# Fitting a nanobody to an acidic helical surface

How can a binder grip a surface where charged groups, which prefer water, lie beside oily ones, which prefer burial? The target, an HPt domain-containing protein from Paracoccaceae, poses this problem with helices that display aspartates and glutamates among leucines and a tyrosine. All structures and outcomes here are computed by a prediction model, not measured.

Target sequence: MVHGLDANSAAQLNAGLARIRERFISSLSDRIDSFYELLSDLQDDTRWAESCAELRANAHKLHGICGSVGFAAIGENAARLEQKIDSLGPDLHRNNIDDVRSLLNCLLDEMEQNLDAA

Starting nanobody sequence: QVQLVESGGGVVQPGRSLRLSCAASGFILGVYSVGWYRQAPGKQRELVARIDVRDGSINYADSVKGRFTISRDNSKNTMYLQMNSLKPEDTAVYYCAAQRGGASGEYKSHWGQGTQVTVSS

Structure prediction before any mutation:
Amino acid sequence: MVHGLDANSAAQLNAGLARIRERFISSLSDRIDSFYELLSDLQDDTRWAESCAELRANAHKLHGICGSVGFAAIGENAARLEQKIDSLGPDLHRNNIDDVRSLLNCLLDEMEQNLDAA
Amino acid sequence: QVQLVESGGGVVQPGRSLRLSCAASGFILGVYSVGWYRQAPGKQRELVARIDVRDGSINYADSVKGRFTISRDNSKNTMYLQMNSLKPEDTAVYYCAAQRGGASGEYKSHWGQGTQVTVSS
Repeated sequence: MVHGLDANSAAQLNAGLARIRERFISSLSDRIDSFYELLSDLQDDTRWAESCAELRANAHKLHGICGSVGFAAIGENAARLEQKIDSLGPDLHRNNIDDVRSLLNCLLDEMEQNLDAA
Repeated sequence: QVQLVESGGGVVQPGRSLRLSCAASGFILGVYSVGWYRQAPGKQRELVARIDVRDGSINYADSVKGRFTISRDNSKNTMYLQMNSLKPEDTAVYYCAAQRGGASGEYKSHWGQGTQVTVSS
């Protein structure tokens, strides 16, 4: 919360947040590329389990970043994906990853919408 | 450098077949939606066939259904268009494309230079 009367400090904070947001947007294309590679691996009989682990890790990082820069919809989709993978845990196997794929598609839709708005 | 290169075009008689190839370099073709488009003289570019990156579903233009087959060989980073029972109305420049992004699918697009297909008696 910025309630101080120091307009210079508020302006510096706003400029800093804008730069972080701009760097996030500029990284979004590369993040989307990575998630598409993981989507391909998720559908592969020999690489799906590793893809789930990498999806969880990448979704966790993305959720943390989005919480600070105001991309709430992306962050929420990343959190749902991470939580789904965690909920499967020891029950993770090929027959129950359809929800993981569905949530990944939702995340990709949201990320791509933010590139189109730019 | 990022590049798509078409090959396999030519002049053939009606009823014959051609196979177009599209080789990608500088990026992984298999993580894009890939497709073939064509443009006849004086016409707008139209979609011929496309493989969707998300679920692998294939969409064909009605005019080519049952005659054309799109395929992809990820180990060769190449996609193909098998064109059977060719008709004079298939005459066009054929372009391969790899597309991804947004509702429009256009924020990240790679296009080939095109290859001429001419079907005439």

Numbering runs sequentially along each chain, without an antibody scheme. The binder initially uses all three of its binding loops. Val31 in CDR1 and Val53 in CDR2 rest against target Tyr36, while Arg54 in CDR2 pairs with target Asp109 and Glu112. In CDR3, Arg100 and Lys108 pair with target Asp33, and Tyr107 lies against target Leu115.

Every replacement is made in the binder. Each trial starts from the baseline, the best design so far, and only an improved variant is carried forward.

## Trial 1: Arg100Gly and Gly101Ala

Do Arg100Gly and Gly101Ala help or hurt predicted binding? They hurt badly. Arg100 lies against target Asp33 and Tyr36 and forms a salt bridge, a pairing of opposite charges, with the aspartate. Gly101 only grazes target Glu112. The variant cannot be placed reliably. Removing the arginine side chain may be costly, but so may adding a methyl group beside it.

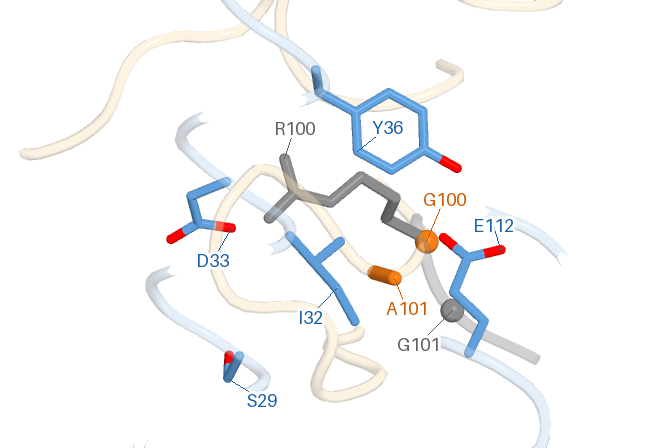
Arg100Gly and Gly101Ala laid onto the earlier pose, with old side chains gray, new ones orange, and target residues including Asp33, Tyr36 and Glu112 blue. Here and below, any dashes link polar atoms that lie close in one sampled model; the text goes by what most predictions agree on, which may be fewer bonds.

## Trial 2: Arg54Leu and Gly101Asn

Is Arg54Leu with Gly101Asn a predicted gain, a loss or neutral? A large loss. Besides its two salt bridges, Arg54 touches target Tyr36 and Leu108 and hydrogen-bonds to Tyr36 and the Asn105 backbone. Leucine's side chain can supply none of these polar interactions, a plausible cause, although the binding geometry is uncertain and Gly101Asn may contribute.

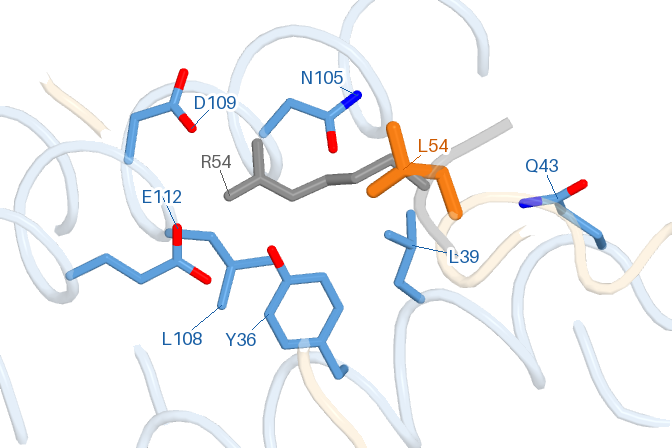
Arg54Leu near target Tyr36, Asn105, Leu108, Asp109 and Glu112.

## Trial 3: Val31Thr and Lys108Leu

Are Val31Thr and Lys108Leu together expected to enhance or reduce affinity? Neither, so the baseline stays. Threonine resembles valine in shape and keeps its contacts with target Tyr36 and Glu37. Leucine gives up the lysine's salt bridge to target Asp33. Either both changes matter little here or their effects cancel.

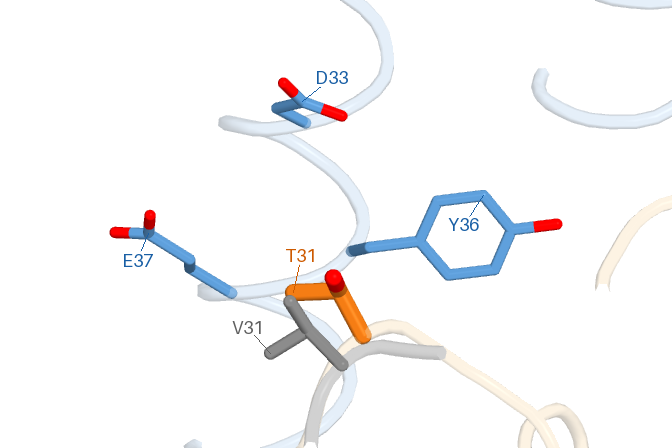
Val31Thr beside target Asp33, Tyr36 and Glu37.

## Trial 4: Gly101Ile and Ser104Arg

Does the variant with Gly101Ile and Ser104Arg outperform the baseline in modelled binding? No, it underperforms. In CDR3, Gly101 hardly reaches target Glu112, and Ser104 has no consistent partner, so lost contacts do not explain the result. With no dependable placement to inspect, one possibility is that bulkier side chains disturb the loop's shape.

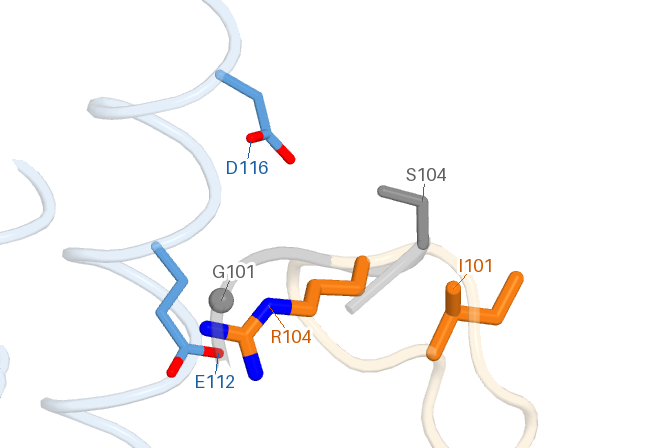
Gly101Ile and Ser104Arg with target Glu112 and Asp116.

## Trial 5: Arg100Leu and Gly101His

Is predicted binding with Arg100Leu and Gly101His better, worse or tied? Much worse. Leucine cannot pair with target Asp33 as arginine does, and histidine puts a ring where glycine has no side chain. The variant finds no convincing position, and either replacement could be responsible.

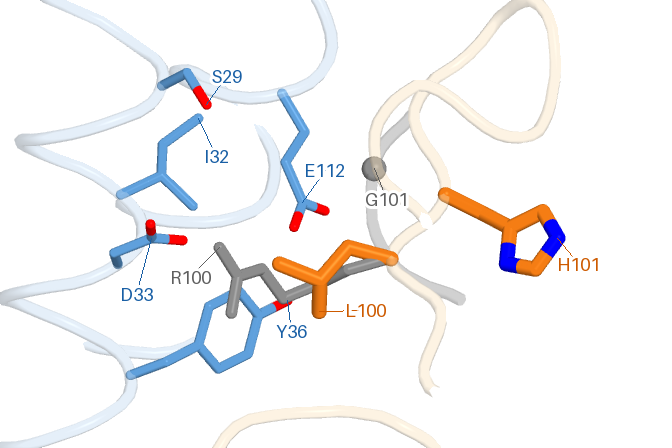
Arg100Leu and Gly101His near target Asp33, Tyr36 and Glu112.

## Trial 6: Arg54Tyr and Arg100Lys

Are Arg54Tyr and Arg100Lys tolerated without loss of predicted affinity? No, much is lost, and the modelled complex becomes uncertain. Tyrosine has no positive charge for target Asp109 and Glu112. Lysine keeps a charge for target Asp33 but lacks arginine's flat, forked tip. Their separate costs remain unknown.

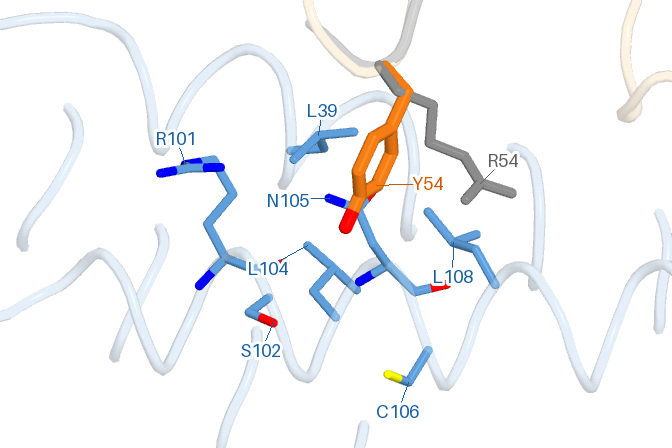
Arg54Tyr laid onto the earlier pose, near target Leu39, Arg101, Asn105 and Leu108.

## Trial 7: Ile28Thr and Gly56Leu

Do Ile28Thr and Gly56Leu help or hurt computed binding? They help greatly, and both enter the baseline. In CDR1, threonine gives up isoleucine's faint contact with target Glu37. In CDR2, leucine just reaches target Gln43, where glycine had no steady partner, and binder Arg54 now also rests against target Asn105.

These small changes hardly explain so large a gain. The loops may settle more favorably, but neither replacement can take the credit alone.

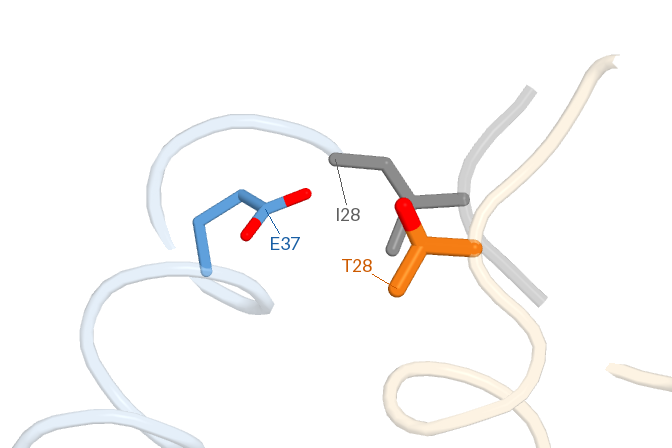
Ile28Thr beside target Glu37.

## Trial 8: Arg100Phe

Does Arg100Phe count as a gain, a loss or neutral for predicted binding? A large loss. Phenylalanine might in principle stack on target Tyr36, but no reliable arrangement emerges. It forfeits arginine's salt bridge to target Asp33, and its rigid ring may fit poorly where a flexible chain lay.

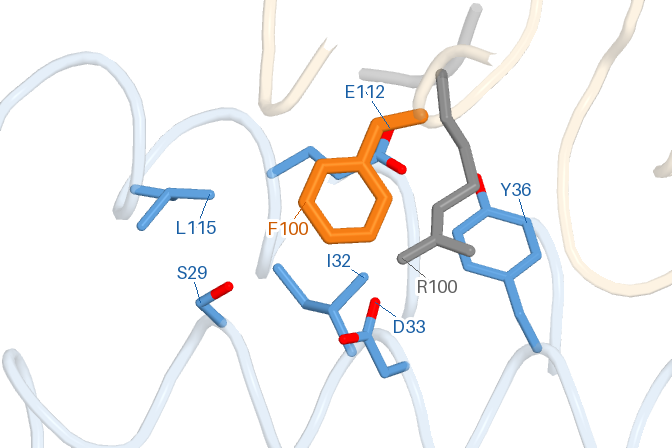
Arg100Phe near target Ile32, Asp33 and Tyr36.

## Trial 9: Val31Arg and Arg100Phe

Should Val31Arg with Arg100Phe be expected to raise or lower affinity? To lower it sharply. A long cation replaces the compact valine against target Tyr36 and Glu37. It could conceivably pair with that glutamate, but the complex remains ill-defined. Since Arg100Phe alone is already damaging, this shows only that Val31Arg does not rescue it.

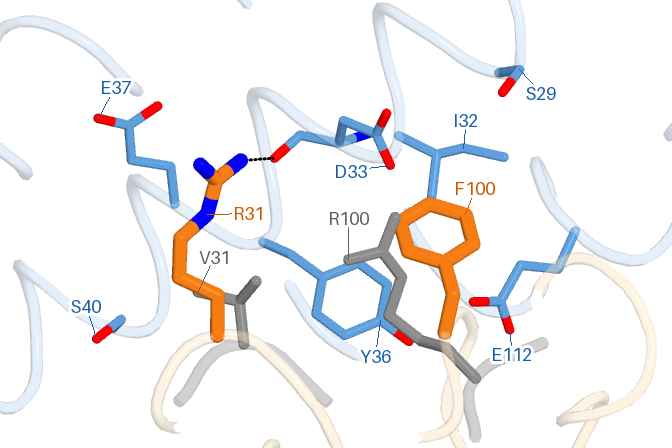
Val31Arg and Arg100Phe with target Asp33, Tyr36, Glu37 and Ser40.

## Trial 10: Arg54Leu

Does the Arg54Leu variant outperform the baseline in predicted binding? No, it falls far behind, with no trustworthy placement. This time the replacement stands alone. Leucine is chemically suited to target Leu108, so the likely deficit is polar: arginine's salt bridges to target Asp109 and Glu112, and its hydrogen bonds to target Tyr36 and Asn105.

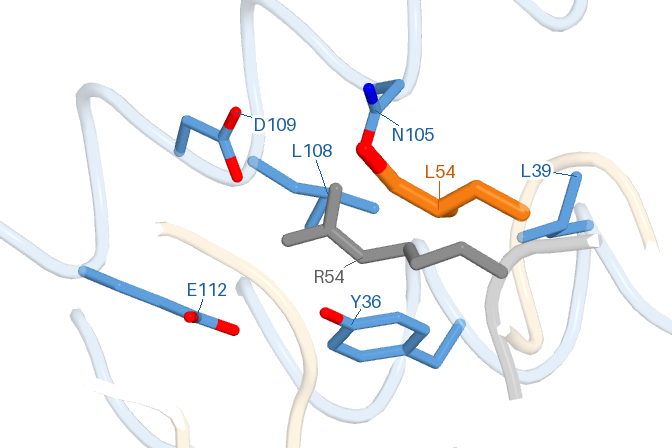
Arg54Leu among target Tyr36, Leu108, Asp109 and Glu112.

## Trial 11: Arg54Tyr and Lys108Leu

Is Arg54Tyr with Lys108Leu modelled as better, worse or a tie? Far worse, and its position on the target is unclear. The pair removes charges that serve target Asp109, Glu112 and Asp33. Lys108Leu was part of a neutral pair in trial 3, so suspicion falls mainly on Arg54Tyr, whose hydroxyl is a poor substitute for a cation.

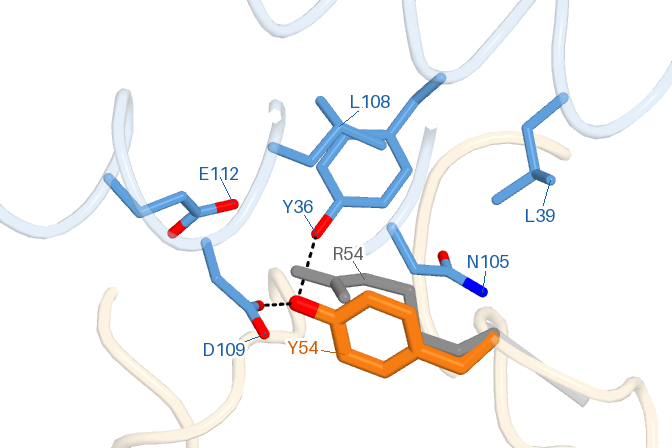
Arg54Tyr near target Tyr36, Asn105, Asp109 and Glu112.

## Trial 12: Arg54Glu

Is Arg54Glu tolerated without loss of computed affinity? No, the loss is large. Glutamate is long and polar, but it reverses the charge facing target Asp109 and Glu112. Repulsion in place of two salt bridges is the natural inference, though no dependable structure shows it.

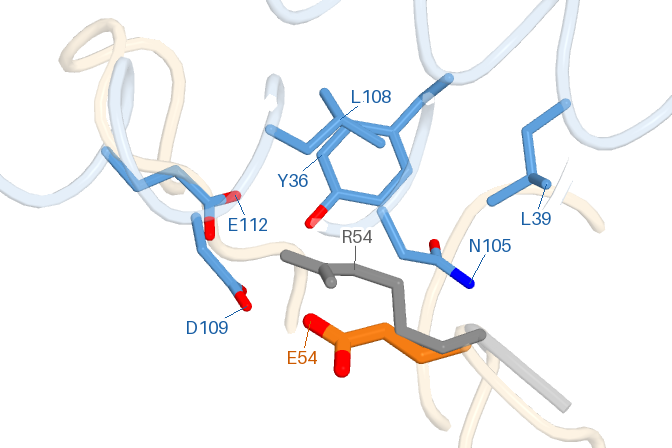
Arg54Glu laid onto the earlier pose, near target Tyr36, Asp109 and Glu112.

## Trial 13: Leu56Gly and Tyr107Arg

Do Leu56Gly and Tyr107Arg help or hurt predicted binding? Neither, and the baseline keeps Leu56 and Tyr107. Glycine brushes target Gln43 much as leucine does. Arginine preserves tyrosine's contact with target Leu115 and adds salt bridges to target Glu112 and Asp116. These may merely repay the cost of stripping water from the charges, or they may offset a loss at binder position 56.

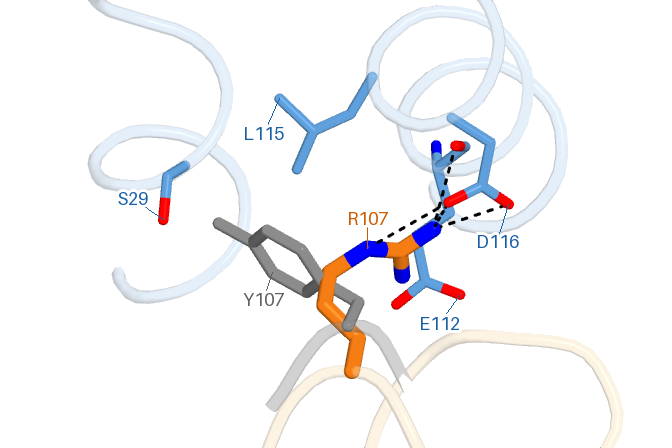
Tyr107Arg with target Ser29, Glu112, Leu115 and Asp116.

## Trial 14: Val31Thr

Is Val31Thr a gain, a loss or neutral in modelled binding? A large gain, and it joins the baseline. Threonine touches target Tyr36 and Glu37 as valine does, but new hydrogen bonds appear elsewhere. The backbones of binder Gly30 and Val53 bond to target Ser40 and Gln43 respectively, and binder Tyr107 bonds to the backbone of target Ser29.

Exchanging a methyl for a hydroxyl may suit this partly polar spot and let the loops seat more closely. In trial 3, Lys108Leu or the different baseline may have masked the benefit.

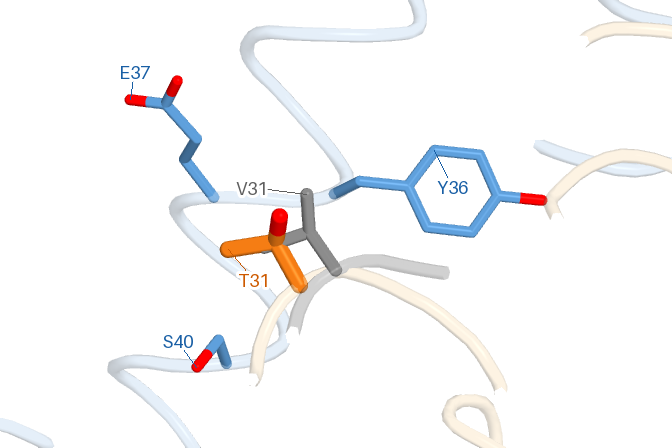
Val31Thr beside target Tyr36, Glu37 and Ser40.

## Trial 15: Arg100Gln

Is Arg100Gln expected to enhance or reduce affinity? To reduce it greatly. Glutamine still touches target Tyr36 but loses both packing and charge pairing with target Asp33. Binder Gly30 loses its bond to target Ser40, and binder Tyr107 loses its packing on target Ser29 and its bond to that backbone. New hydrogen bonds from binder Gly102 and Lys108, to target Glu112 and Ser29 respectively, apparently fail to compensate.

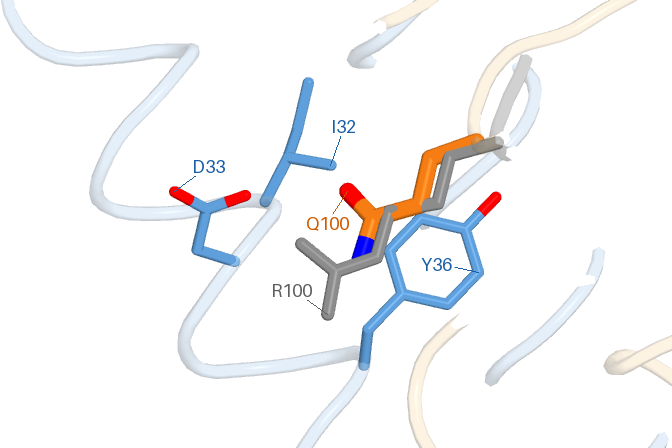
Arg100Gln near target Ile32, Asp33 and Tyr36.

## Trial 16: Arg54Phe

Is the Arg54Phe variant predicted to outperform the baseline? No, it underperforms by a wide margin. The ring nestles against target Tyr36, Leu39, Asn105 and Leu108, and binder Val53 also reaches Leu39. However, arginine's salt bridges and hydrogen bonds vanish, as do binder Gly30's bond to target Ser40 and binder Arg100's packing on target Asp33. Extra nonpolar contact seems unable to replace that network.

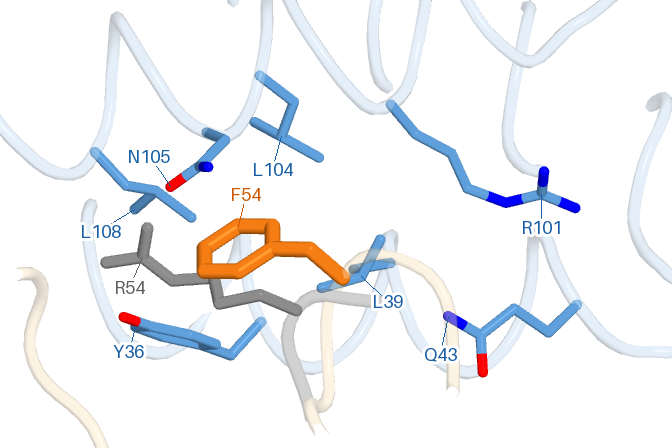
Arg54Phe among target Tyr36, Leu39, Asn105 and Leu108.

## Trial 17: Arg100Leu

Is Arg100Leu better, worse or a tie in predicted binding? A tie, so Arg100 stays. Leucine loses the contacts with target Asp33 yet still covers target Tyr36, and unlike glutamine it leaves the other contacts intact. The salt bridge thus appears dispensable on this baseline, given a suitable aliphatic side chain. The loss in trial 5 may reflect Gly101His or a less forgiving baseline.

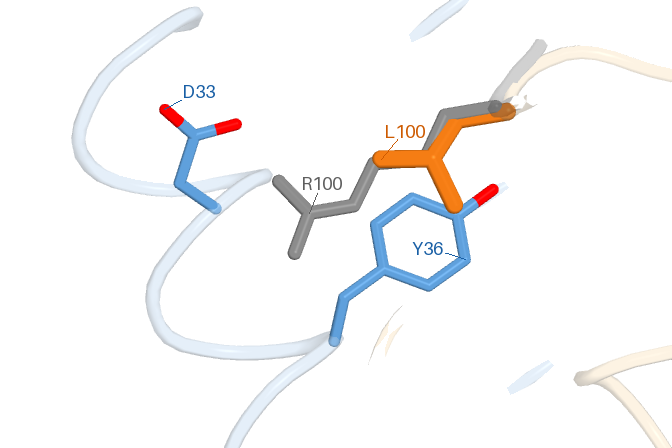
Arg100Leu beside target Asp33 and Tyr36.

## Trial 18: Tyr107Gly

Is Tyr107Gly tolerated without loss of predicted affinity? No, some is lost. On this baseline, tyrosine spans target Ser29, Ile32, Asp33 and Leu115 and hydrogen-bonds to the serine and aspartate. Glycine keeps none of this. Binder Gly30's bond to target Ser40 and binder Arg100's packing on target Asp33 also disappear, suggesting that the ring steadies the wider interface.

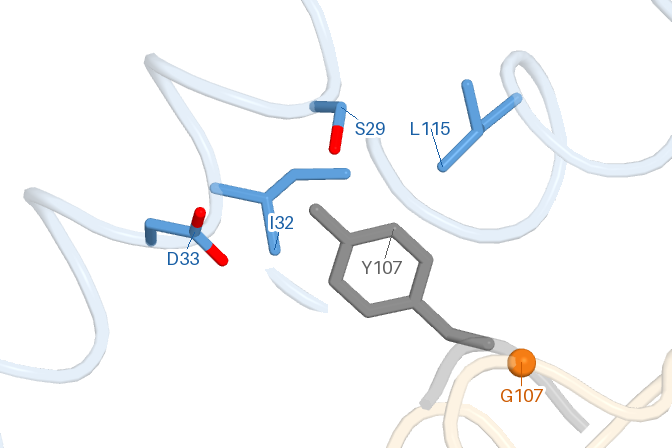
Tyr107Gly with target Ser29, Ile32, Asp33 and Leu115.

## What this target wants from a binder

The best design comes from trial 14 and carries Ile28Thr, Val31Thr and Gly56Leu. Its predicted binding is far better than the starting design's, and its interface is modelled with confidence.

Final nanobody sequence: QVQLVESGGGVVQPGRSLRLSCAASGFTLGTYSVGWYRQAPGKQRELVARIDVRDLSINYADSVKGRFTISRDNSKNTMYLQMNSLKPEDTAVYYCAAQRGGASGEYKSHWGQGTQVTVSS

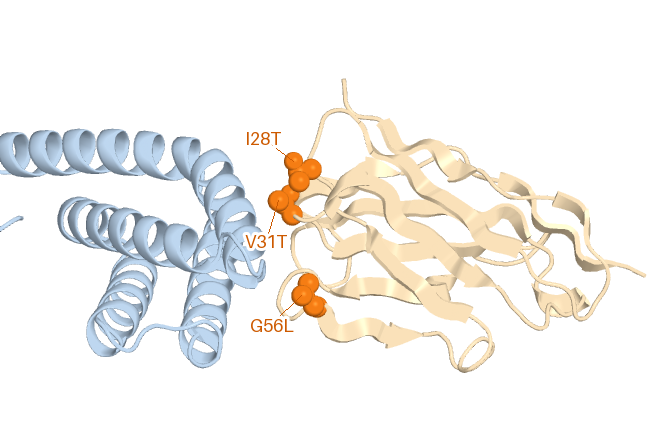
The whole final complex, with the target pale blue, the binder pale orange, and the side chains changed by Ile28Thr, Val31Thr and Gly56Leu as orange spheres.

The predictions favor a binder that surrounds target Tyr36 while satisfying the polar groups nearby. Their clearest preference is arginine at binder position 54, which combines packing, hydrogen bonds and pairing with target Asp109 and Glu112. They also favor small, polar threonine at position 31, alongside Thr28 and Leu56, whose benefit is seen only as a pair.

In CDR3, position 100 suits arginine or, on the final baseline, leucine against target Tyr36. Position 107 favors a side chain large enough to reach target Leu115: tyrosine serves, and arginine ties when combined with Leu56Gly. Binder Lys108 pairs with target Asp33 but is not shown to be essential.

The predictions argue against hydrophobic, aromatic or acidic residues at binder position 54, glutamine or phenylalanine at 100, and glycine at 107. Keeping Gly101 is prudent, since every variant that enlarges it fares worse, although each also carries a second replacement.